# Side-chain substitutions in an antibody Fv against a PqqD family protein

The site on this PqqD family protein from an unclassified Sphingobacterium poses a problem of mixed chemistry. Its helices, strands and loops set charged and polar groups beside aromatic and aliphatic ones, so a binder must cover nonpolar surface while finding partners for the polar groups it buries. All structures and binding effects here are computed rather than measured, and may be mistaken.

Target, possibly one domain of the protein: MKIRSELTLRKIGDDYLIVEPDQGMVDFSRVFSLNHTAAYLFTQLQGKEFEMESAQMLLKERYGITEDVADRDSKTIIGLFRKENLLYP

Starting Fv: VH: QVQLVQSGAEVKKPGSSVKVSCKASGGNFFDDYIGWVRQAPGQGLEWVGSVDLEDGTANYARKFQGRVTITADKSSNIAYMELTSLRFEDTAVYYCARQVIYGPGYDYSSSHSILNVWGQGTTVTVSS VL: QSALTQPPSASGSPGQSVTISCTGTYNDVKDLDYVSWYQQHAGKVPKLMIFEVDLRPSGVPDRFSGSKSGNTASLTVSGLQAEDEADYYCSSNTGSPTHLVFGGGTKLTVL

Predicted structure:
């Protein structure tokens, strides 16, 4: 899996927004925000090929959570990345 | 491993100020906060405030607003807590802690803070 | 005054279970979905035991468990051991994910 390299993450207030720098116009109907946990994974995984285990290890290290909780949460977050077309096909 | 190391004990007079430091090391500090928690002798834990290590944004408990200033030095990963107009009741152990924000998915309304790594504490004694 | 109320003390004999409550006001009901519990032995720094109501950090024994019912969160210590004697604090967000409040603490005594 790989996160699209053209996407940028911007912090606005307490939220993180995914910005696509294409075409010079911002489509406000497509504003997509991440919370802190999802933004952490996005930032750490962008620019490299990764497997689910990489996301799990990042969550365990940062939050001190168990393997079962890390598996659940990494699947939820990476599943949302896929659903929202943040990953290459 | 993340480690937080605090400055040494302080003895201060009423009306003076104290500045406690907290150096963070050994981890990936993506937009982490350093939280400050105090504990007076024989009393409970009390959250004082926090600072974002990246951009210096500070948050304060209502009780301390106006007397406390919490700052960060991004280049060194050091947070500071300064408490002014010291009173006898400010005698306490002051902890720093790594305040990370956790929540599933992208729903920021489900996000919350946890204090998962603690400094050793700094004793501040206010006496005449 | 704290928005989170805990009993000042609790006690049990070795091998028993003990439950410590943490009650919020109705104004803070959503904050109780994110209750954490901290253990502090005398003279030691606090340690995170439970977060998100019922999740244990890695290395915390499974005899420590959390639950929630209405505006009350609970920490249960089963198979009570002498080393469980400590102060226990609940915490929650107040108004935003960046702001915390602690309960007044509960001193757990092992008889």
């Amino acid at each position: 899996m790989k996160i699209r390299s053209e996407l940028t993450l911007r912090k606005i207030g307490d939220d993180y927004l995914i910005v696509e720098p294409d075409q010079g116009m911002v489509d406000f109907s497509r504003v997509f925000s991440l919370n802190h946990t999802a933004a952490y994974l996005f930032t750490q995984l962008q620019g490299k090929e990764f497997e689910m285990e990489s996301a799990q290890m990042l969550l365990k290290e940062r939050y001190g959570i168990t393997e079962d909780v890390a598996d659940r949460d990494s699947k939820t977050i990476i599943g949302l990345f896929r659903k929202e077309n943040l990953l290459y096909p | 491993q993340v480690q937080l190391v605090q400055s040494g004990a302080e003895v201060k007079k009423p009306g003076s100020s104290v500045k406690v430091s907290c150096k963070a090391s050994g981890g990936n500090f993506f937009d982490d906060y350093i939280g400050w928690v105090r504990q007076a002798p024989g009393q409970g834990l009390e959250w004082v405030g926090s600072v974002d290590l990246e951009d210096g944004t500070a948050n304060y408990a209502r009780k301390f607003q106006g007397r406390v200033t919490i700052t960060a030095d991004k280049s060194s990963n050091i947070a500071y807590m300064e408490l002014t107009s010291l009173r006898f009741e400010d005698t306490a152990v002051y902890y720093c802690a790594r305040q990370v924000i956790y929540g599933p998915g992208y729903d920021y309304s489900s996000s919350h803070s946890i204090l998962n790594v603690w400094g050793q504490g700094t004793t501040v004694t206010v006496s005449s | 005054q704290s928005a989170l109320t805990q009993p000042p003390s609790a006690s049990g004999s070795p091998g028993q279970s003990v439950t410590i409550s943490c009650t919020g006001t109705y104004n803070d009901v959503k904050d109780l979905d994110y209750v954490s519990w901290y253990q502090q032995h005398a003279g030691k720094v606090p340690k995170l035991m439970i977060f998100e109501v019922d999740l244990r950090p890695s290395g915390v024994p499974d005899r420590f468990s959390g639950s929630k019912s209405g505006n009350t969160a609970s920490l249960t210590v089963s198979g009570l051991q002498a080393e469980d004697e400590a102060d226990y604090y609940c915490s929650s967000n107040t108004g935003s994910p960046t702001h915390l409040v602690f309960g007044g603490g509960t001193k757990l005594t092992v008889l």

Numbering is sequential along each chain. Each mutant is built on and compared with the reference, the best design up to that point.

## Heavy Y108P

Heavy Tyr108, in CDR-H3, only grazes target Asp15 and Asn35. In predicted binding, Y108P is an improvement over the starting reference and is carried forward. Proline packs against target Asp15 and Ser33. Heavy Tyr33, Tyr102 and Gly105 gain hydrogen bonds to the target, while heavy Asp55 loses a salt bridge. Proline's restricted backbone may steady the loop.

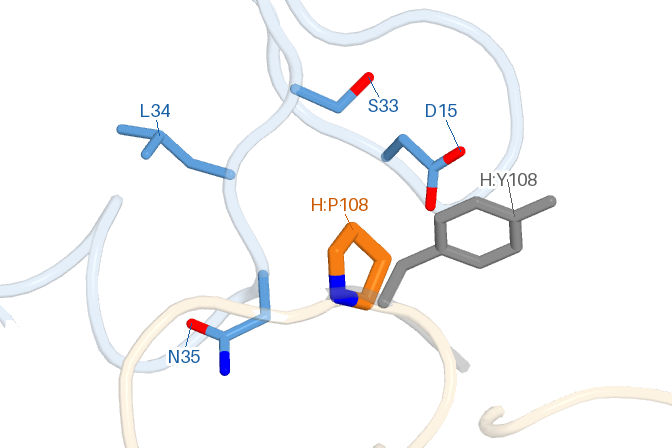
Heavy Y108P near target Asp15, Ser33, Leu34 and Asn35, with the old side chain gray, the new one orange and target residues blue. Here and below, any dashes link polar atoms that lie close in one sampled model; some don't hold up in repeat predictions, and the text doesn't count them.

## Light F51Y

Light Phe51, a framework residue, rests on target Ile65. Predicted binding after F51Y is reduced. Tyrosine keeps that contact, but heavy Tyr102 loses its hydrogen bond to target Arg72, even as heavy Asp31 gains contacts. The added hydroxyl may suit this nonpolar patch poorly.

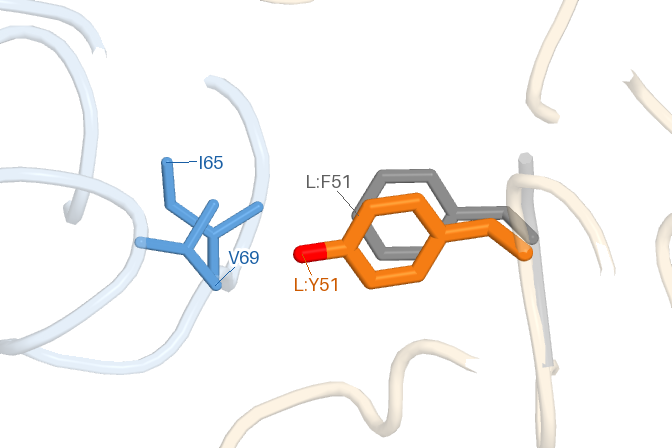
Light F51Y with target Ile65 and Val69.

## Heavy I101L

Heavy Ile101, in CDR-H3, packs against target His36 and hydrogen-bonds through its backbone to target Tyr63. Carrying I101L, the binder is expected to attach about as firmly as the reference, which is retained. Leucine preserves both interactions, and its similar size and nonpolar character probably suffice, although two other CDR-H3 contacts lapse.

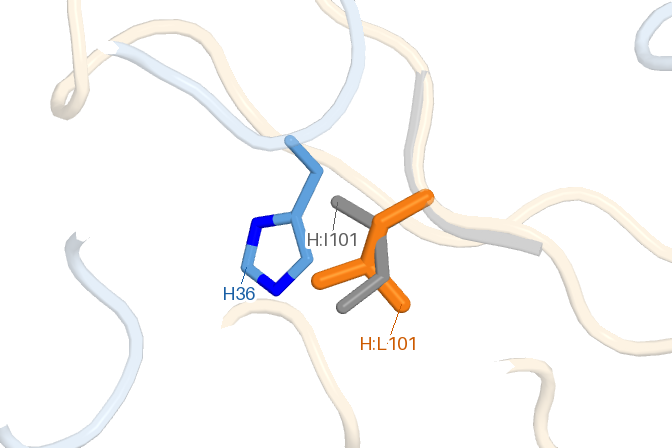
Heavy I101L with target His36.

## Heavy Y102N

Heavy Tyr102, in CDR-H3, lies against target Tyr63 and hydrogen-bonds to target Arg72 and Asp73. Y102N is a large step backward in predicted binding. The mutant cannot be placed reliably on the target, so its contacts are unknown. Asparagine plausibly lacks both the packing surface and the reach of tyrosine.

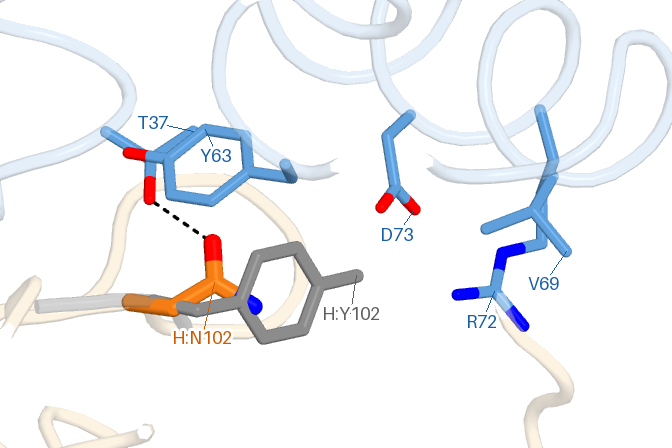
Heavy Y102N with target Thr37, Tyr63, Val69, Arg72 and Asp73.

## Heavy D31N

Heavy Asp31, in CDR-H1, forms a salt bridge with target Lys11 and a hydrogen bond with target Tyr16. After D31N, computed binding is essentially unchanged, and the reference stands. Asparagine packs against target Tyr16 and His36 and hydrogen-bonds to target Arg62 and the His36 backbone. Heavy Asp55 regains its bridge to Lys11, which may offset the lost charge.

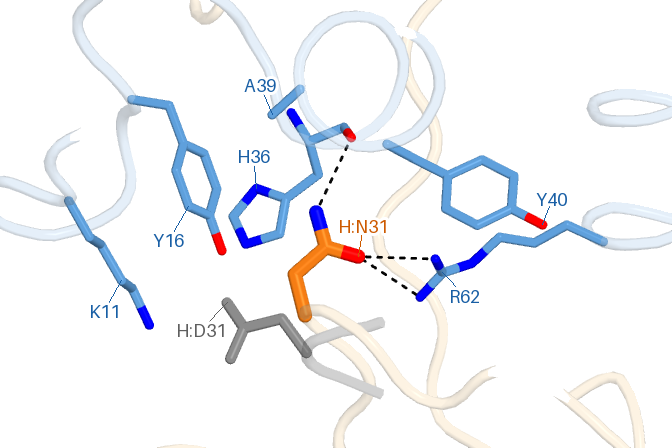
Heavy D31N with target Lys11, Tyr16, His36, Ala39, Tyr40 and Arg62.

## Heavy I101W

I101W puts an indole in place of the isoleucine that contacts target His36 and Tyr63. The mutant is predicted to attach less firmly. Both local interactions survive, but heavy Tyr33 and light Pro97 lose contacts with target Lys11 and Asp14, respectively. Accommodating the ring may shift neighboring loops.

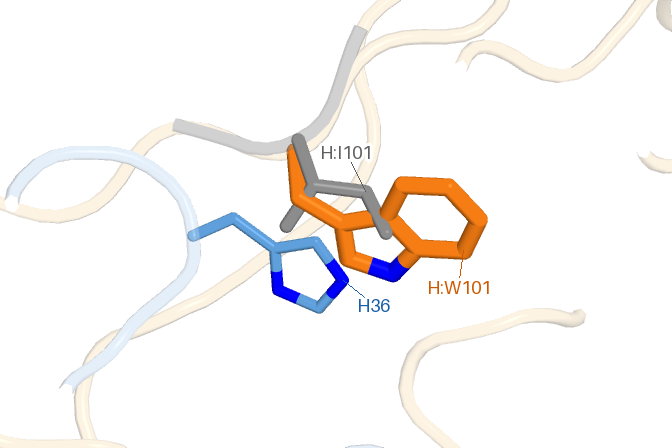
Heavy I101W with target His36.

## Heavy S111D

Heavy Ser111, in CDR-H3, makes only marginal contact with target Asn35. In modelled binding, S111D is a gain, and this mutant becomes the reference. Aspartate packs against target Asn35 and His36 and hydrogen-bonds to the His36 backbone. Heavy Pro104 and Ser110 gain hydrogen bonds to Asn35, while heavy Gly105 loses one to target Asp73. The carboxylate probably suits the start of this helix, where backbone NH groups typically lack partners.

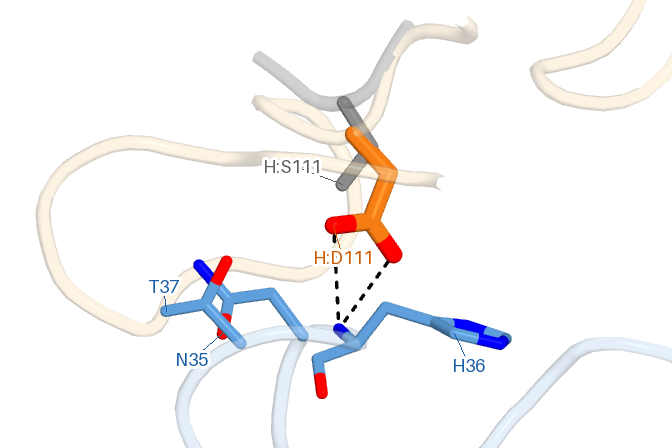
Heavy S111D with target Asn35, His36 and Thr37.

## Heavy D32T

Heavy Asp32, in CDR-H1, forms a salt bridge with target Arg62. Predicted binding after D32T is improved, and the substitution is kept. Threonine hydrogen-bonds to Arg62, heavy Asp31 moves its salt bridge from target Lys11 to Arg62, and heavy Arg98 no longer has its positive charge close to that arginine. The benefit may come from this rearrangement of charges.

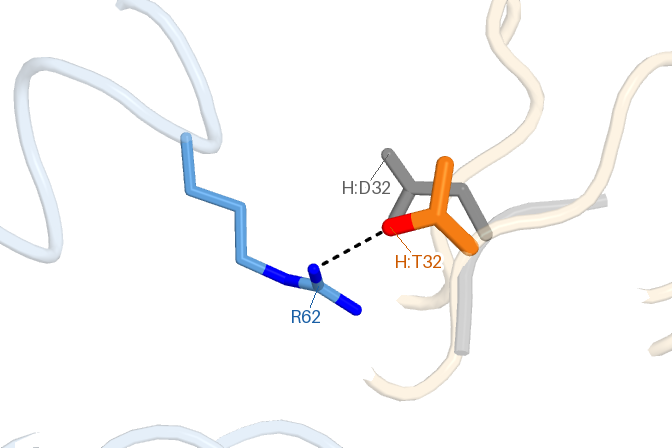
Heavy D32T with target Arg62.

## Heavy Y102A

Y102A reduces to a methyl group the tyrosine that contacts target Tyr63, Arg72 and Asp73. The binder is expected to hold less firmly. Alanine still touches Tyr63, but both hydrogen bonds disappear, as does that from heavy Asp111 to target His36. Both replacements suggest that tyrosine's ring and distant hydroxyl matter, though asparagine's greater cost remains unexplained.

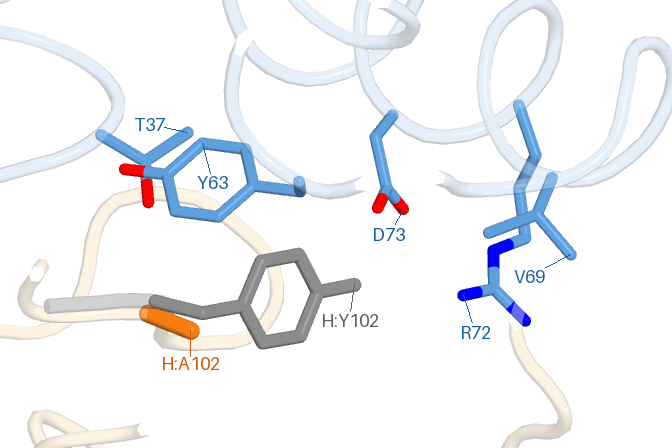
Heavy Y102A with target Thr37, Tyr63, Val69, Arg72 and Asp73.

## Heavy D52Q

Heavy Asp52, in CDR-H2, makes a salt bridge with target Lys11. D52Q is neither a gain nor a loss in predicted binding, and is not adopted. Glutamine merely brushes target Lys11 and Tyr16. The ion pair may be worth little more than the cost of stripping water from its charges.

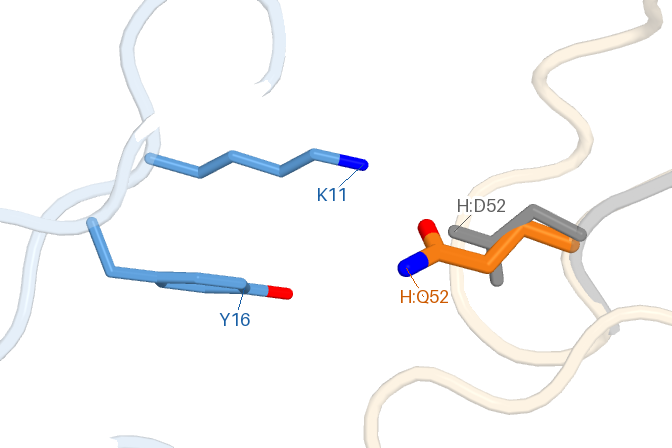
Heavy D52Q with target Lys11 and Tyr16.

## Heavy N116Y

Heavy Asn116, in CDR-H3, hydrogen-bonds to the backbone of target Arg62. Computed binding after N116Y is sharply reduced. Tyrosine trades that bond for packing against target Tyr63 and Gly64. Heavy Thr32 loses its hydrogen bond to Arg62, and heavy Arg98 exchanges packing on that arginine for a close approach of like charges. The ring probably disrupts this polar network.

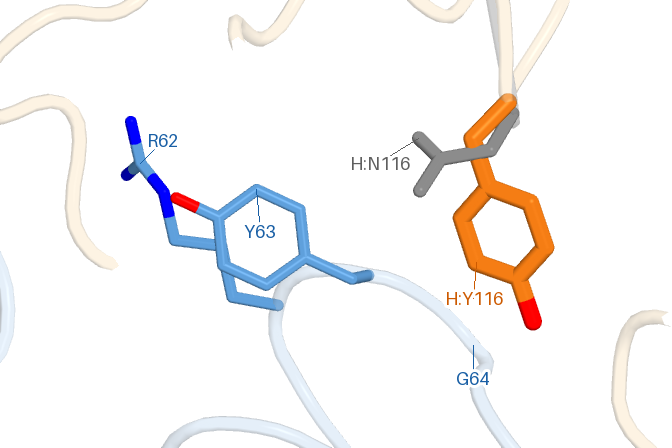
Heavy N116Y with target Arg62, Tyr63 and Gly64.

## Heavy Y106D

Heavy Tyr106, in CDR-H3, packs against target Leu80 and shares a backbone hydrogen bond with target Asn35. Carrying Y106D, the binder is predicted to attach about equally firmly, so the reference stays. Aspartate still touches Leu80 but lacks the backbone bond. Tolerance of so different a residue suggests that the ring contributes little.

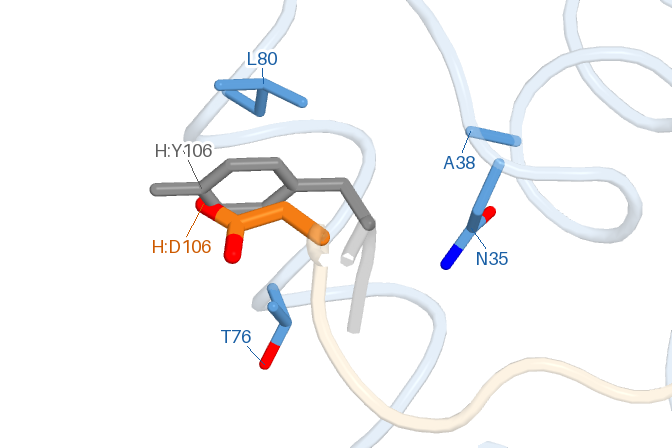
Heavy Y106D with target Asn35, Ala38, Thr76 and Leu80.

## Heavy I101Y

I101Y introduces a phenol where isoleucine contacts target His36 and Tyr63. In predicted binding, this is a major setback. Both interactions persist and heavy Asp31 regains a salt bridge to target Lys11, so the contacts do not explain the loss. The three substitutions here suggest a preference for aliphatic over aromatic shape, rather than a simple size limit.

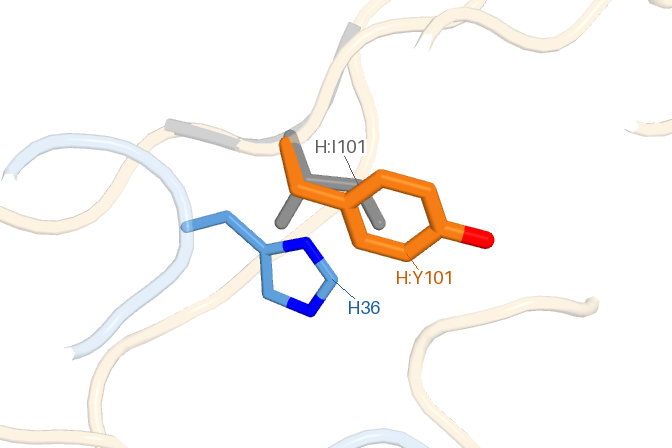
Heavy I101Y with target His36.

## Heavy D52V

D52V replaces the aspartate paired with target Lys11 by a small nonpolar residue. Modelled binding is about unchanged, and the reference is kept. Valine makes no persistent target contact, while heavy Asp31 pairs with Lys11. As with glutamine, the original salt bridge appears dispensable.

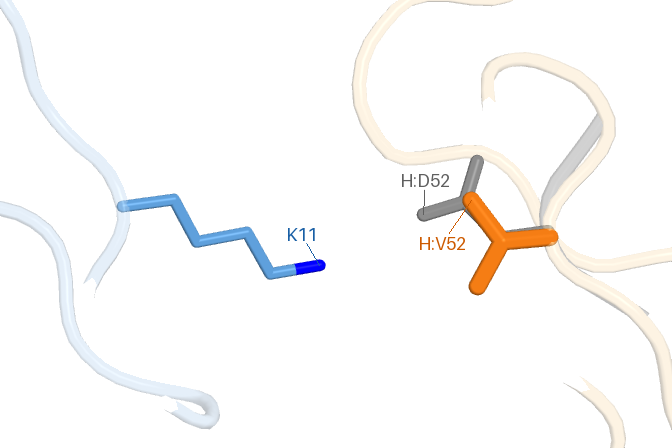
Heavy D52V with target Lys11.

## Heavy V100E

Heavy Val100, in CDR-H3, packs against target Arg62 and Tyr63. With V100E, the binder is expected to attach less firmly. Glutamate keeps the Tyr63 contact and forms a salt bridge with Arg62, but heavy Asp31 loses its bridge and heavy Thr32 its hydrogen bond to that arginine. Heavy Asn28 also releases target Gln44. The new carboxylate probably displaces existing partners, at a cost that new contacts from heavy Tyr33 and Asp55 do not repay.

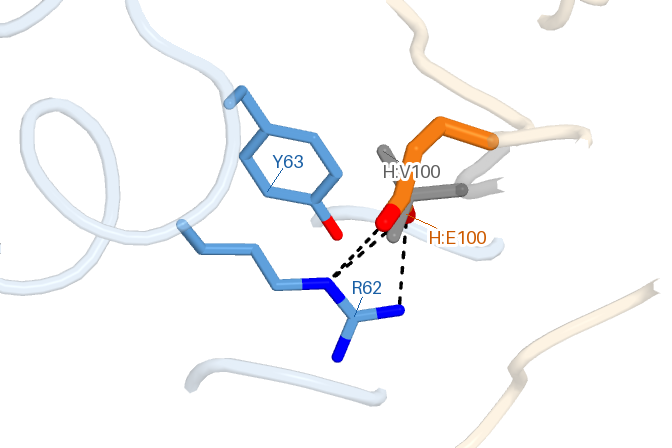
Heavy V100E with target Arg62 and Tyr63.

## The resulting design

The best design combines heavy Y108P, S111D and D32T with an unchanged light chain. Its interface is modelled with confidence, and it is predicted to bind far better than the starting Fv.

Final Fv: VH: QVQLVQSGAEVKKPGSSVKVSCKASGGNFFDTYIGWVRQAPGQGLEWVGSVDLEDGTANYARKFQGRVTITADKSSNIAYMELTSLRFEDTAVYYCARQVIYGPGYDPSSDHSILNVWGQGTTVTVSS VL: QSALTQPPSASGSPGQSVTISCTGTYNDVKDLDYVSWYQQHAGKVPKLMIFEVDLRPSGVPDRFSGSKSGNTASLTVSGLQAEDEADYYCSSNTGSPTHLVFGGGTKLTVL

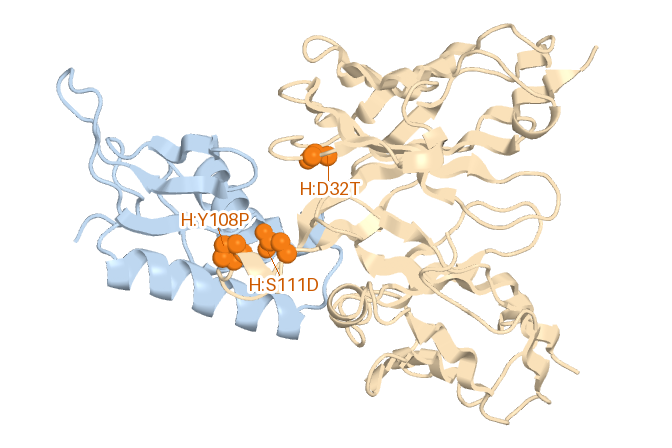
The final complex, with the target pale blue, the binder pale orange and side chains that differ from the start as orange spheres.

## What the target asks of a binder

The predictions favor an interface led by CDR-H3 and supported by CDR-H1. Around target Tyr63, they favor valine at heavy 100, isoleucine or leucine at heavy 101, and tyrosine at heavy 102, reaching target Arg72 and Asp73. Near target Asn35 and His36, they favor proline at heavy 108 and aspartate at heavy 111. Target Arg62 appears best served by threonine at heavy 32 and asparagine at heavy 116, with heavy Asp31 supplying the countercharge.

Heavy Phe30, never substituted, covers target Leu9, Tyr16, Ala39, Tyr40 and Thr43, and light Phe51 gives target Ile65 a nonpolar partner. Heavy 52 and 106 tolerate the replacements tried.

The predictions disfavor aromatic rings at heavy 101 and 116, small residues at heavy 102, a carboxylate at heavy 100 and an added hydroxyl at light 51. A new contact appears to be of little use when it costs the network around it.